# Substitutions in a minibinder against retinol dehydrogenase 5

The target is retinol dehydrogenase 5 from Neognathae, and the sequence used may represent a single domain. The binder is a three-helix protein of 79 residues.

Target sequence: MWQYFLLVALVWALVWLVRDRQTLPSVKDKHVFITGCDSGFGNLLARRLARRGYRVLAACLTQKGADSLQRGCAGHLRTTLLDVTCSESIRRAAEWVRAEVGEKG

Starting binder sequence: SDEIEDLLKKLQTGGRKGQIKTVKKLIKAKKKNRDSMSREEILSLKAFIRVYADQMIMVLRDEGEYEVAEDLEKKVASQ

The predicted pose of the binder on its target:
Amino acid sequence: MWQYFLLVALVWALVWLVRDRQTLPSVKDKHVFITGCDSGFGNLLARRLARRGYRVLAACLTQKGADSLQRGCAGHLRTTLLDVTCSESIRRAAEWVRAEVGEKG
Amino acid sequence: SDEIEDLLKKLQTGGRKGQIKTVKKLIKAKKKNRDSMSREEILSLKAFIRVYADQMIMVLRDEGEYEVAEDLEKKVASQ
């Protein structure tokens, strides 16, 4: 349950880079990881950042939420499943994020 | 604790108003339950709250909800 430290550290670094976008020459080469994207603030932020040209990595609790977000969003948006209360889910999402960021898309 | 786990589950599926309330409850629950949590659990939860609240603050500021965003930022900074 509390074994999401690595994922949280990755999420913090990616979110911090987006907030500091004024120091970067282009935001289009930057990845942003957003959690809770099925609904609410996460959903809105994911769609807005993707439209602004960020490479959005959106974590959703349910496949239905992920599919809905994917269909409704223009721009570079990739989804994964994440349950923040489950350590195996956190490890899988962290591996996925690392793979996506390492591709340098 | 069961309280923090329940709040984390609620946060993942909530609407906007519910999510703001839940983040504030998480901050209070972290303080309340700190004696039953390891140092690593406290730090991880603190970091998670910071990340999730920053997502919310970005949206709130974009929408001109500066008073709500500032209130949330103060609460997160004082955790």

The target site includes a strand bearing Ile34 and Thr35, a loop through Asp38, Ser39 and Gly40, and a helical surface formed by Phe41, Leu44, Leu45, Arg48 and Arg52. Other loops contribute Leu61, Asp83, Val84 and Thr85.

All structures and outcomes here are computed, not measured. Each variant is built on and compared with the parent, the best design at that point.

## 1. Aspartate 54 to glutamate and glutamate 63 to glutamine

Relative to the starting design, these helix 3 substitutions weaken the predicted association. Binder Glu63 forms a salt bridge with target Arg48, whereas neutral Gln63 only grazes that residue and Leu44. Position 54 stays marginally in contact with target Arg19. The lost charge pair is the likelier cause, although neither change is tested alone.

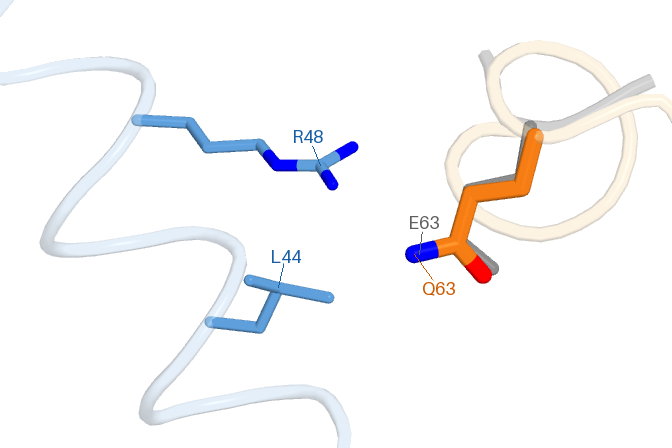
Glutamate 63 to glutamine is shown with the old side chain in gray, the new one in orange, and target Leu44 and Arg48 in blue. Each close-up shows one of several predicted models, with close polar atoms joined by dashes; the text follows the consensus of the predictions, so the two can differ.

## 2. Arginine 50 to tryptophan and methionine 58 to asparagine

Given this pair in helix 3, predicted binding drops. Binder Met58 rests against target Leu45, but the shorter, polar asparagine finds no lasting partner, nor does either residue at position 50. The binder shifts, gaining a backbone hydrogen bond to target Ser39 while losing further packing against Tyr4, Val11 and Leu45. Reduced hydrophobic contact may be responsible.

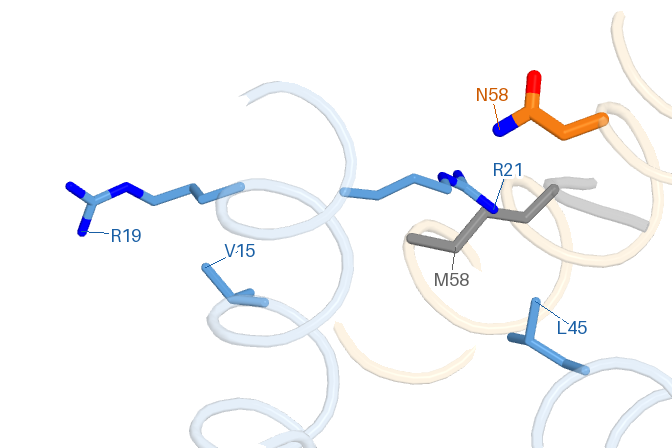
Methionine 58 to asparagine is shown with target Val15, Arg19, Arg21 and Leu45.

## 3. Glutamate 63 to aspartate

This substitution is expected to strengthen binding and is carried forward. Aspartate keeps the salt bridge to target Arg48 while giving up glutamate's packing against it, and contacts with target Tyr4 and Val11 also lapse. Together with the glutamine variant, this suggests that negative charge matters more here than reach.

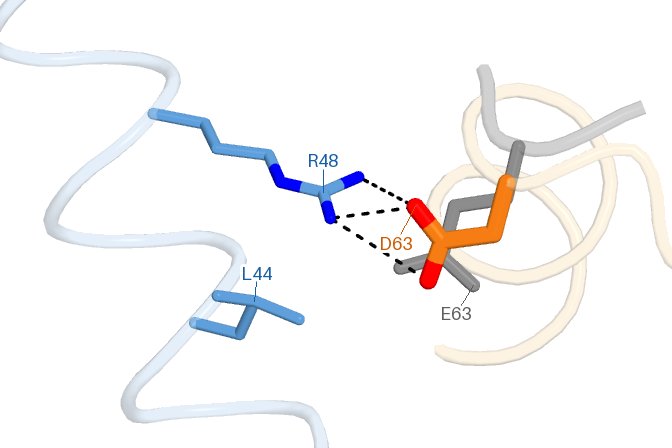
Glutamate 63 to aspartate is shown with target Leu44 and Arg48.

## 4. Tyrosine 52 to methionine

Carrying methionine at this helix 3 position, the binder is predicted to attach more firmly, and it becomes the parent. Both side chains only brush target Thr35. Elsewhere, binder Ser44 regains target Tyr4, and binder Met58 leaves target Leu45. A flexible chain may fit more easily than a ring, but the contacts offer no clear explanation.

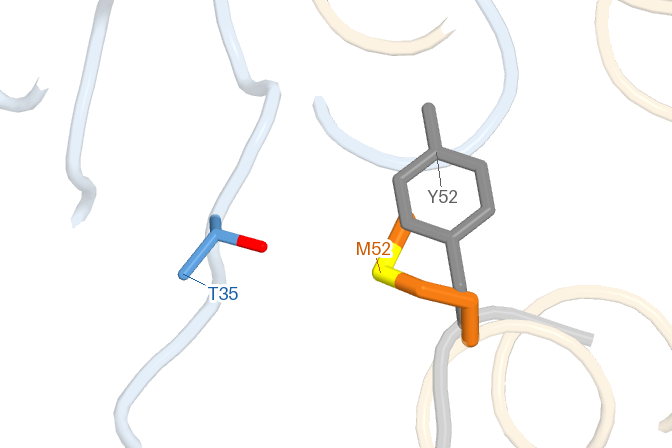
Tyrosine 52 to methionine is shown with target Thr35.

## 5. Leucine 60 to histidine

Relative to the parent, this helix 3 substitution strengthens the modelled association and is retained. Both residues lie against target Phe41, whose aromatic ring may pair better with histidine's. Binder Gln55 also recovers its packing with target Ile34 and its hydrogen bond to the Thr35 backbone, so part of the benefit may be indirect.

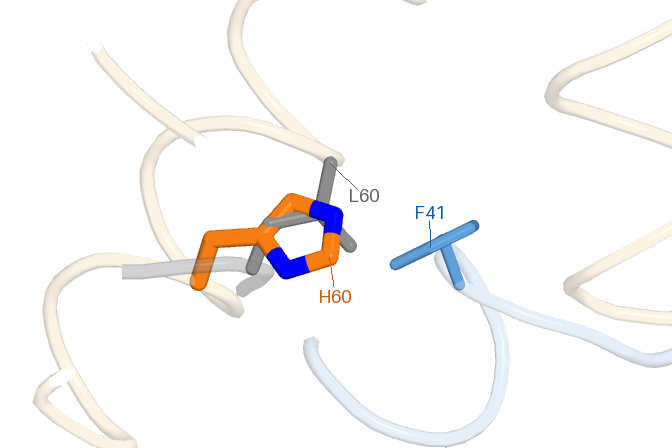
Leucine 60 to histidine is shown with target Phe41.

## 6. Arginine 16 to proline

With proline early in helix 2, computed binding drops. Position 16 touches target Gly40 and Phe41 before and after, so the contacts do not account for the decline. Proline restricts the backbone and lacks an amide hydrogen, which could disturb the local geometry.

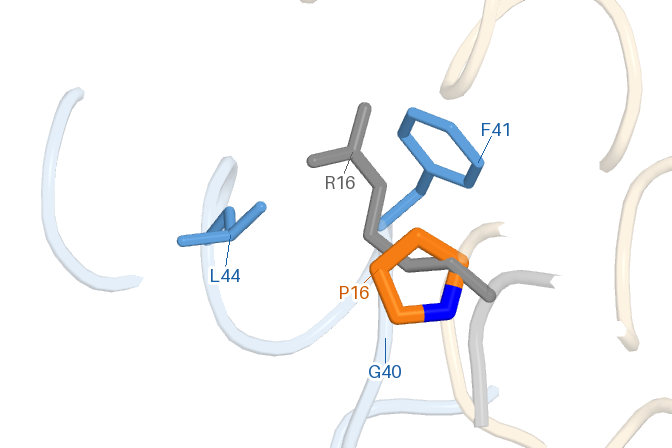
Arginine 16 to proline is shown with target Gly40, Phe41 and Leu44.

## 7. Valine 59 to leucine

The prediction is that this helix 3 substitution weakens binding greatly. Valine sits against target Phe41 and Leu45, and leucine additionally reaches Leu44 and Arg48. Meanwhile, binder Thr13 loses target Asp38, and binder Gln55 loses target Ile34. The extra bulk plausibly props open a closely fitted interface.

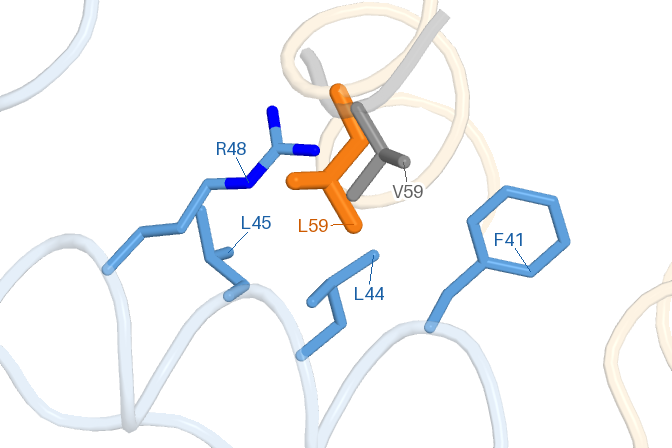
Valine 59 to leucine is shown with target Phe41, Leu44, Leu45 and Arg48.

## 8. Isoleucine 20 to arginine and arginine 61 to methionine

With both substitutions, the binder is expected to attach about as firmly, and the parent stands. In helix 2, arginine largely gives up isoleucine's packing against target Phe41, while position 61 in helix 3 has no consistent partner in either form. Contacts with target Asp38, Ser39 and Thr85 are lost and one with Trp2 appears. Why the losses cost so little is unclear.

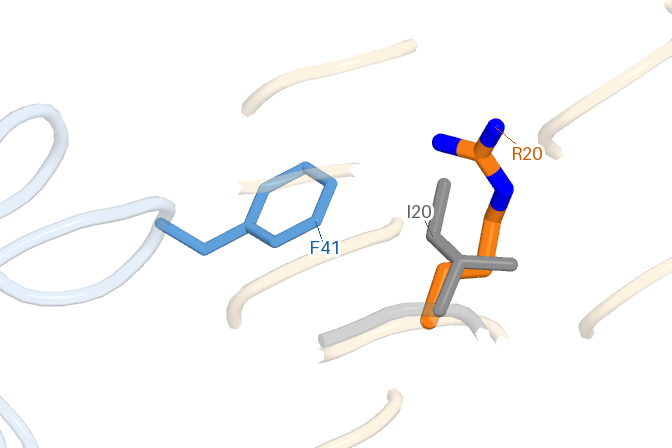
Isoleucine 20 to arginine is shown with target Phe41.

## 9. Lysine 9 to histidine

Given this helix 1 substitution, predicted binding stays about level, and lysine is kept. The parent's salt bridge from Lys9 to target Asp83 gives way to histidine packing against target Thr85. The two interactions may be of similar value.

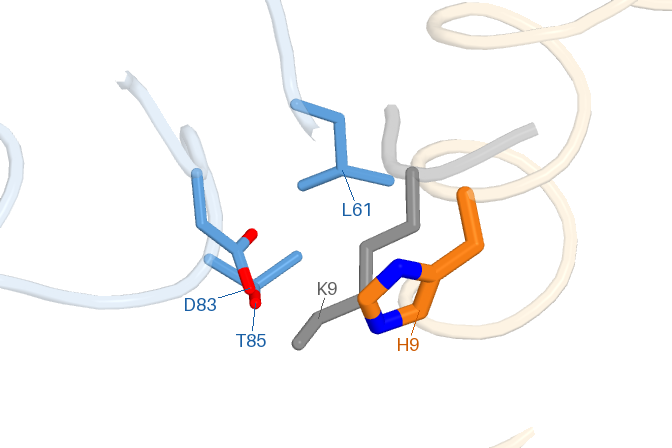
Lysine 9 to histidine is shown with target Leu61, Asp83 and Thr85.

## 10. Glutamine 12 to leucine

This helix 1 substitution is expected to weaken binding sharply. Glutamine contacts target Leu61 and Val84 and forms a hydrogen bond to the Val84 backbone. Leucine keeps only the Val84 packing, and contacts elsewhere with target Asp38 and Ile34 disappear. The amide probably anchors the helix in a way that a hydrocarbon cannot.

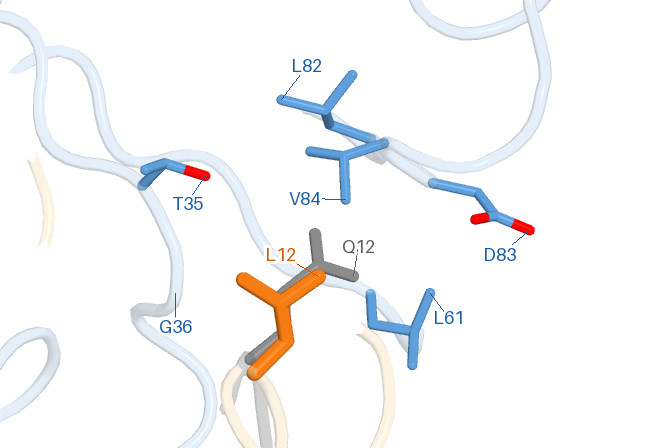
Glutamine 12 to leucine is shown with target Thr35, Gly36, Leu61, Leu82, Asp83 and Val84.

## 11. Valine 51 to isoleucine and methionine 56 to leucine

Relative to the parent, these helix 3 substitutions greatly weaken the predicted association. Binder Val51 and Met56 meet target Val11 and Phe41, respectively, but the variant cannot be placed reliably on the target. Both changes preserve hydrophobicity, which points to a problem of shape without identifying the position responsible.

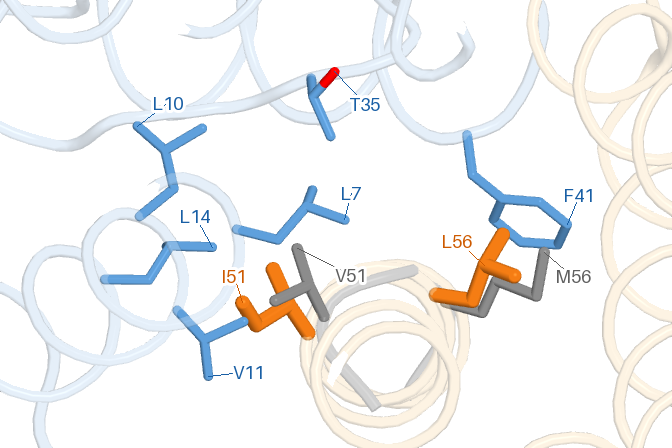
Valine 51 to isoleucine and methionine 56 to leucine are laid onto the parent's pose, with target Leu7, Leu10, Val11, Leu14, Thr35 and Phe41.

## 12. Glutamate 5 to phenylalanine

Carrying this helix 1 substitution, the binder is modelled as attaching less firmly. Either side chain touches target Thr85. New packing appears at target Leu7, Thr35 and Asp83, but binder Leu8 loses target Thr85, and binder Thr13 loses target Asp38 and Leu61. The bulky ring may unsettle the helix's fit against these loops.

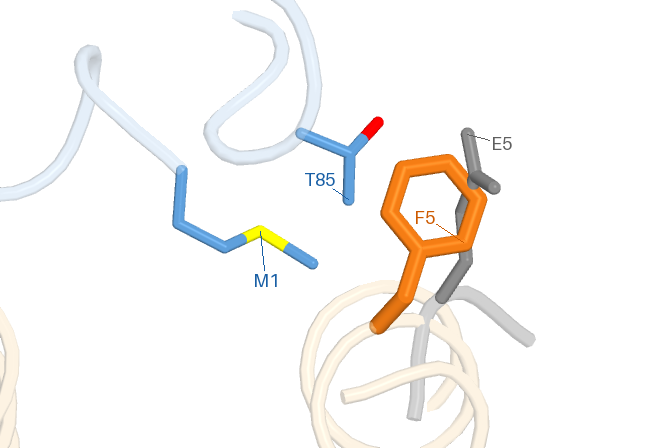
Glutamate 5 to phenylalanine is shown with target Met1 and Thr85.

## 13. Threonine 13 to valine and phenylalanine 48 to tyrosine

Given this pair, predicted binding rises, and both are carried forward. At the end of helix 1, valine preserves threonine's packing with target Asp38 and Leu61 and its backbone hydrogen bond to Ser39. In helix 3, tyrosine meets target Val84 as phenylalanine does. One substitution removes a hydroxyl and the other adds one, but the contacts do not explain the gain, and neither can be credited alone.

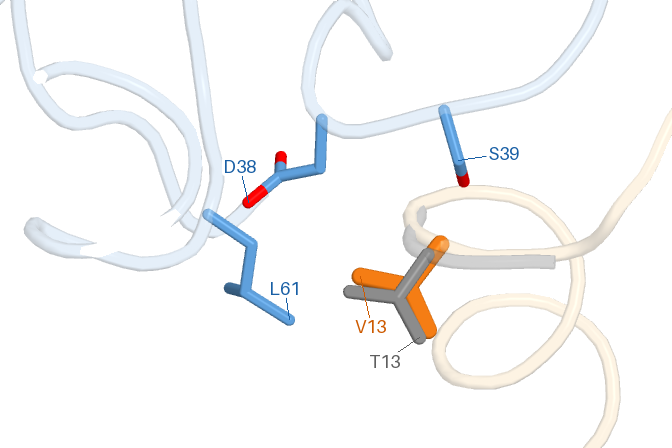
Threonine 13 to valine is shown with target Asp38, Ser39 and Leu61.

## 14. Serine 1 to threonine

The prediction is that this substitution weakens binding. Neither residue, at the binder's amino terminus, makes a persistent contact with the target, so the interface supplies no explanation.

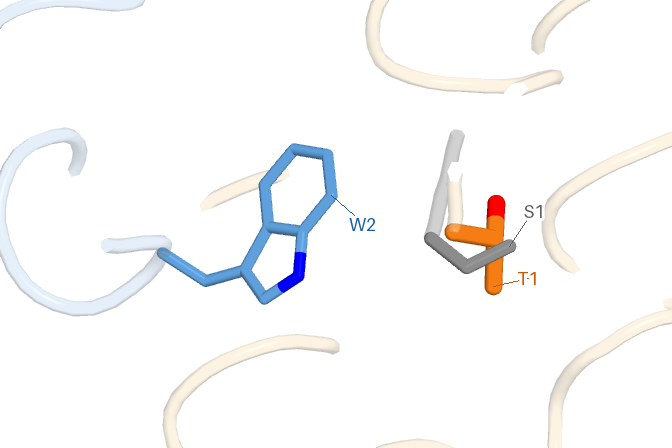
Serine 1 to threonine is shown with target Trp2.

## 15. Arginine 16 to tyrosine

With tyrosine here in helix 2, the binder is expected to attach with roughly equal firmness, and arginine stays. Both cover target Gly40, Phe41 and Leu44. Positive charge therefore seems dispensable, consistent with a backbone effect in the proline variant.

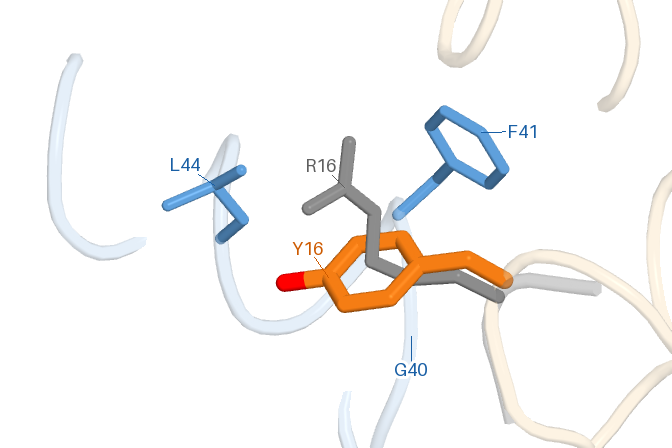
Arginine 16 to tyrosine is shown with target Gly40, Phe41 and Leu44.

## 16. Valine 51 to aspartate and histidine 60 to isoleucine

Relative to the parent, this helix 3 pair weakens the computed association. Binder Val51 only skims target Thr35, whereas aspartate contacts target Val15 and forms a salt bridge with Arg19. Isoleucine keeps histidine's contact with target Phe41. However, binder Gln55 loses the interactions with target Ile34 and Thr35 that returned with His60. This hints that removing histidine is costly, though aspartate may also contribute.

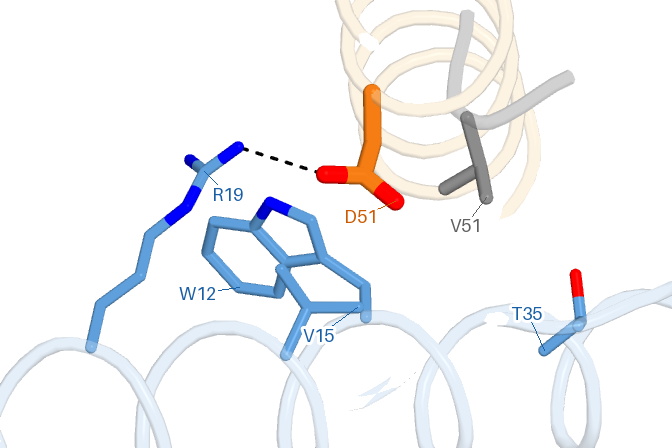
Valine 51 to aspartate is shown with target Trp12, Val15, Arg19 and Thr35.

## 17. Methionine 56 to leucine

Given this substitution alone, predicted binding drops steeply. Methionine lies against target Phe41, while the leucine variant has no dependable placement. This change could thus account for variant 11 by itself. Methionine's flexible, unbranched chain probably fits beside the ring where branched leucine cannot.

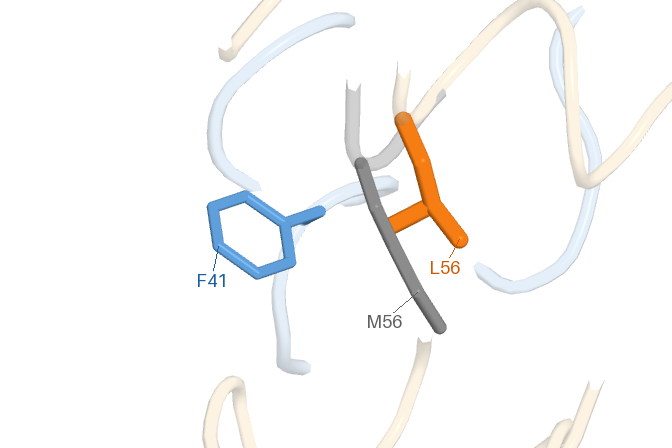
Methionine 56 to leucine is shown with target Phe41.

## Final design and target preferences

The best design is variant 13, which is predicted to bind far better than the start and has a confidently modelled interface. It combines threonine 13 to valine, phenylalanine 48 to tyrosine, tyrosine 52 to methionine, leucine 60 to histidine and glutamate 63 to aspartate.

Final binder sequence: SDEIEDLLKKLQVGGRKGQIKTVKKLIKAKKKNRDSMSREEILSLKAYIRVMADQMIMVHRDDGEYEVAEDLEKKVASQ

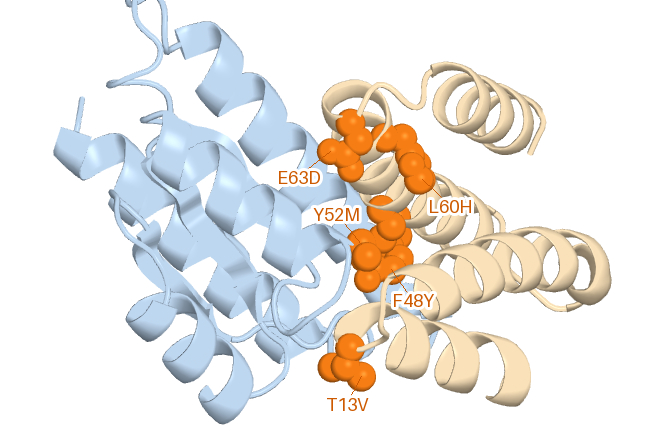
The final complex shows the target in pale blue, the binder in pale orange, and side chains that differ from the start as orange spheres.

The predictions favor a close fit around target Phe41, with unbranched methionine at binder position 56, compact valine at 59 and histidine at 60. They also favor polar anchors: binder Gln12 and Gln55 hydrogen bond to the target backbone at Val84 and Thr35, respectively. Acidic binder residues suit target Arg48 and Arg52, with Asp62 reaching both and aspartate preferred at 63. Binder Met52 is favored, as are Val13 and Tyr48 together, while position 16 accepts arginine or tyrosine.

The predictions most strongly disfavor leucine at binder positions 12, 56 and 59. They also disfavor proline at 16, phenylalanine at 5, threonine at 1 and, less certainly, loss of the charge at 63 or the hydrophobic chain at 58. Side-chain shape and well-placed polar groups appear to matter more to this target than added bulk.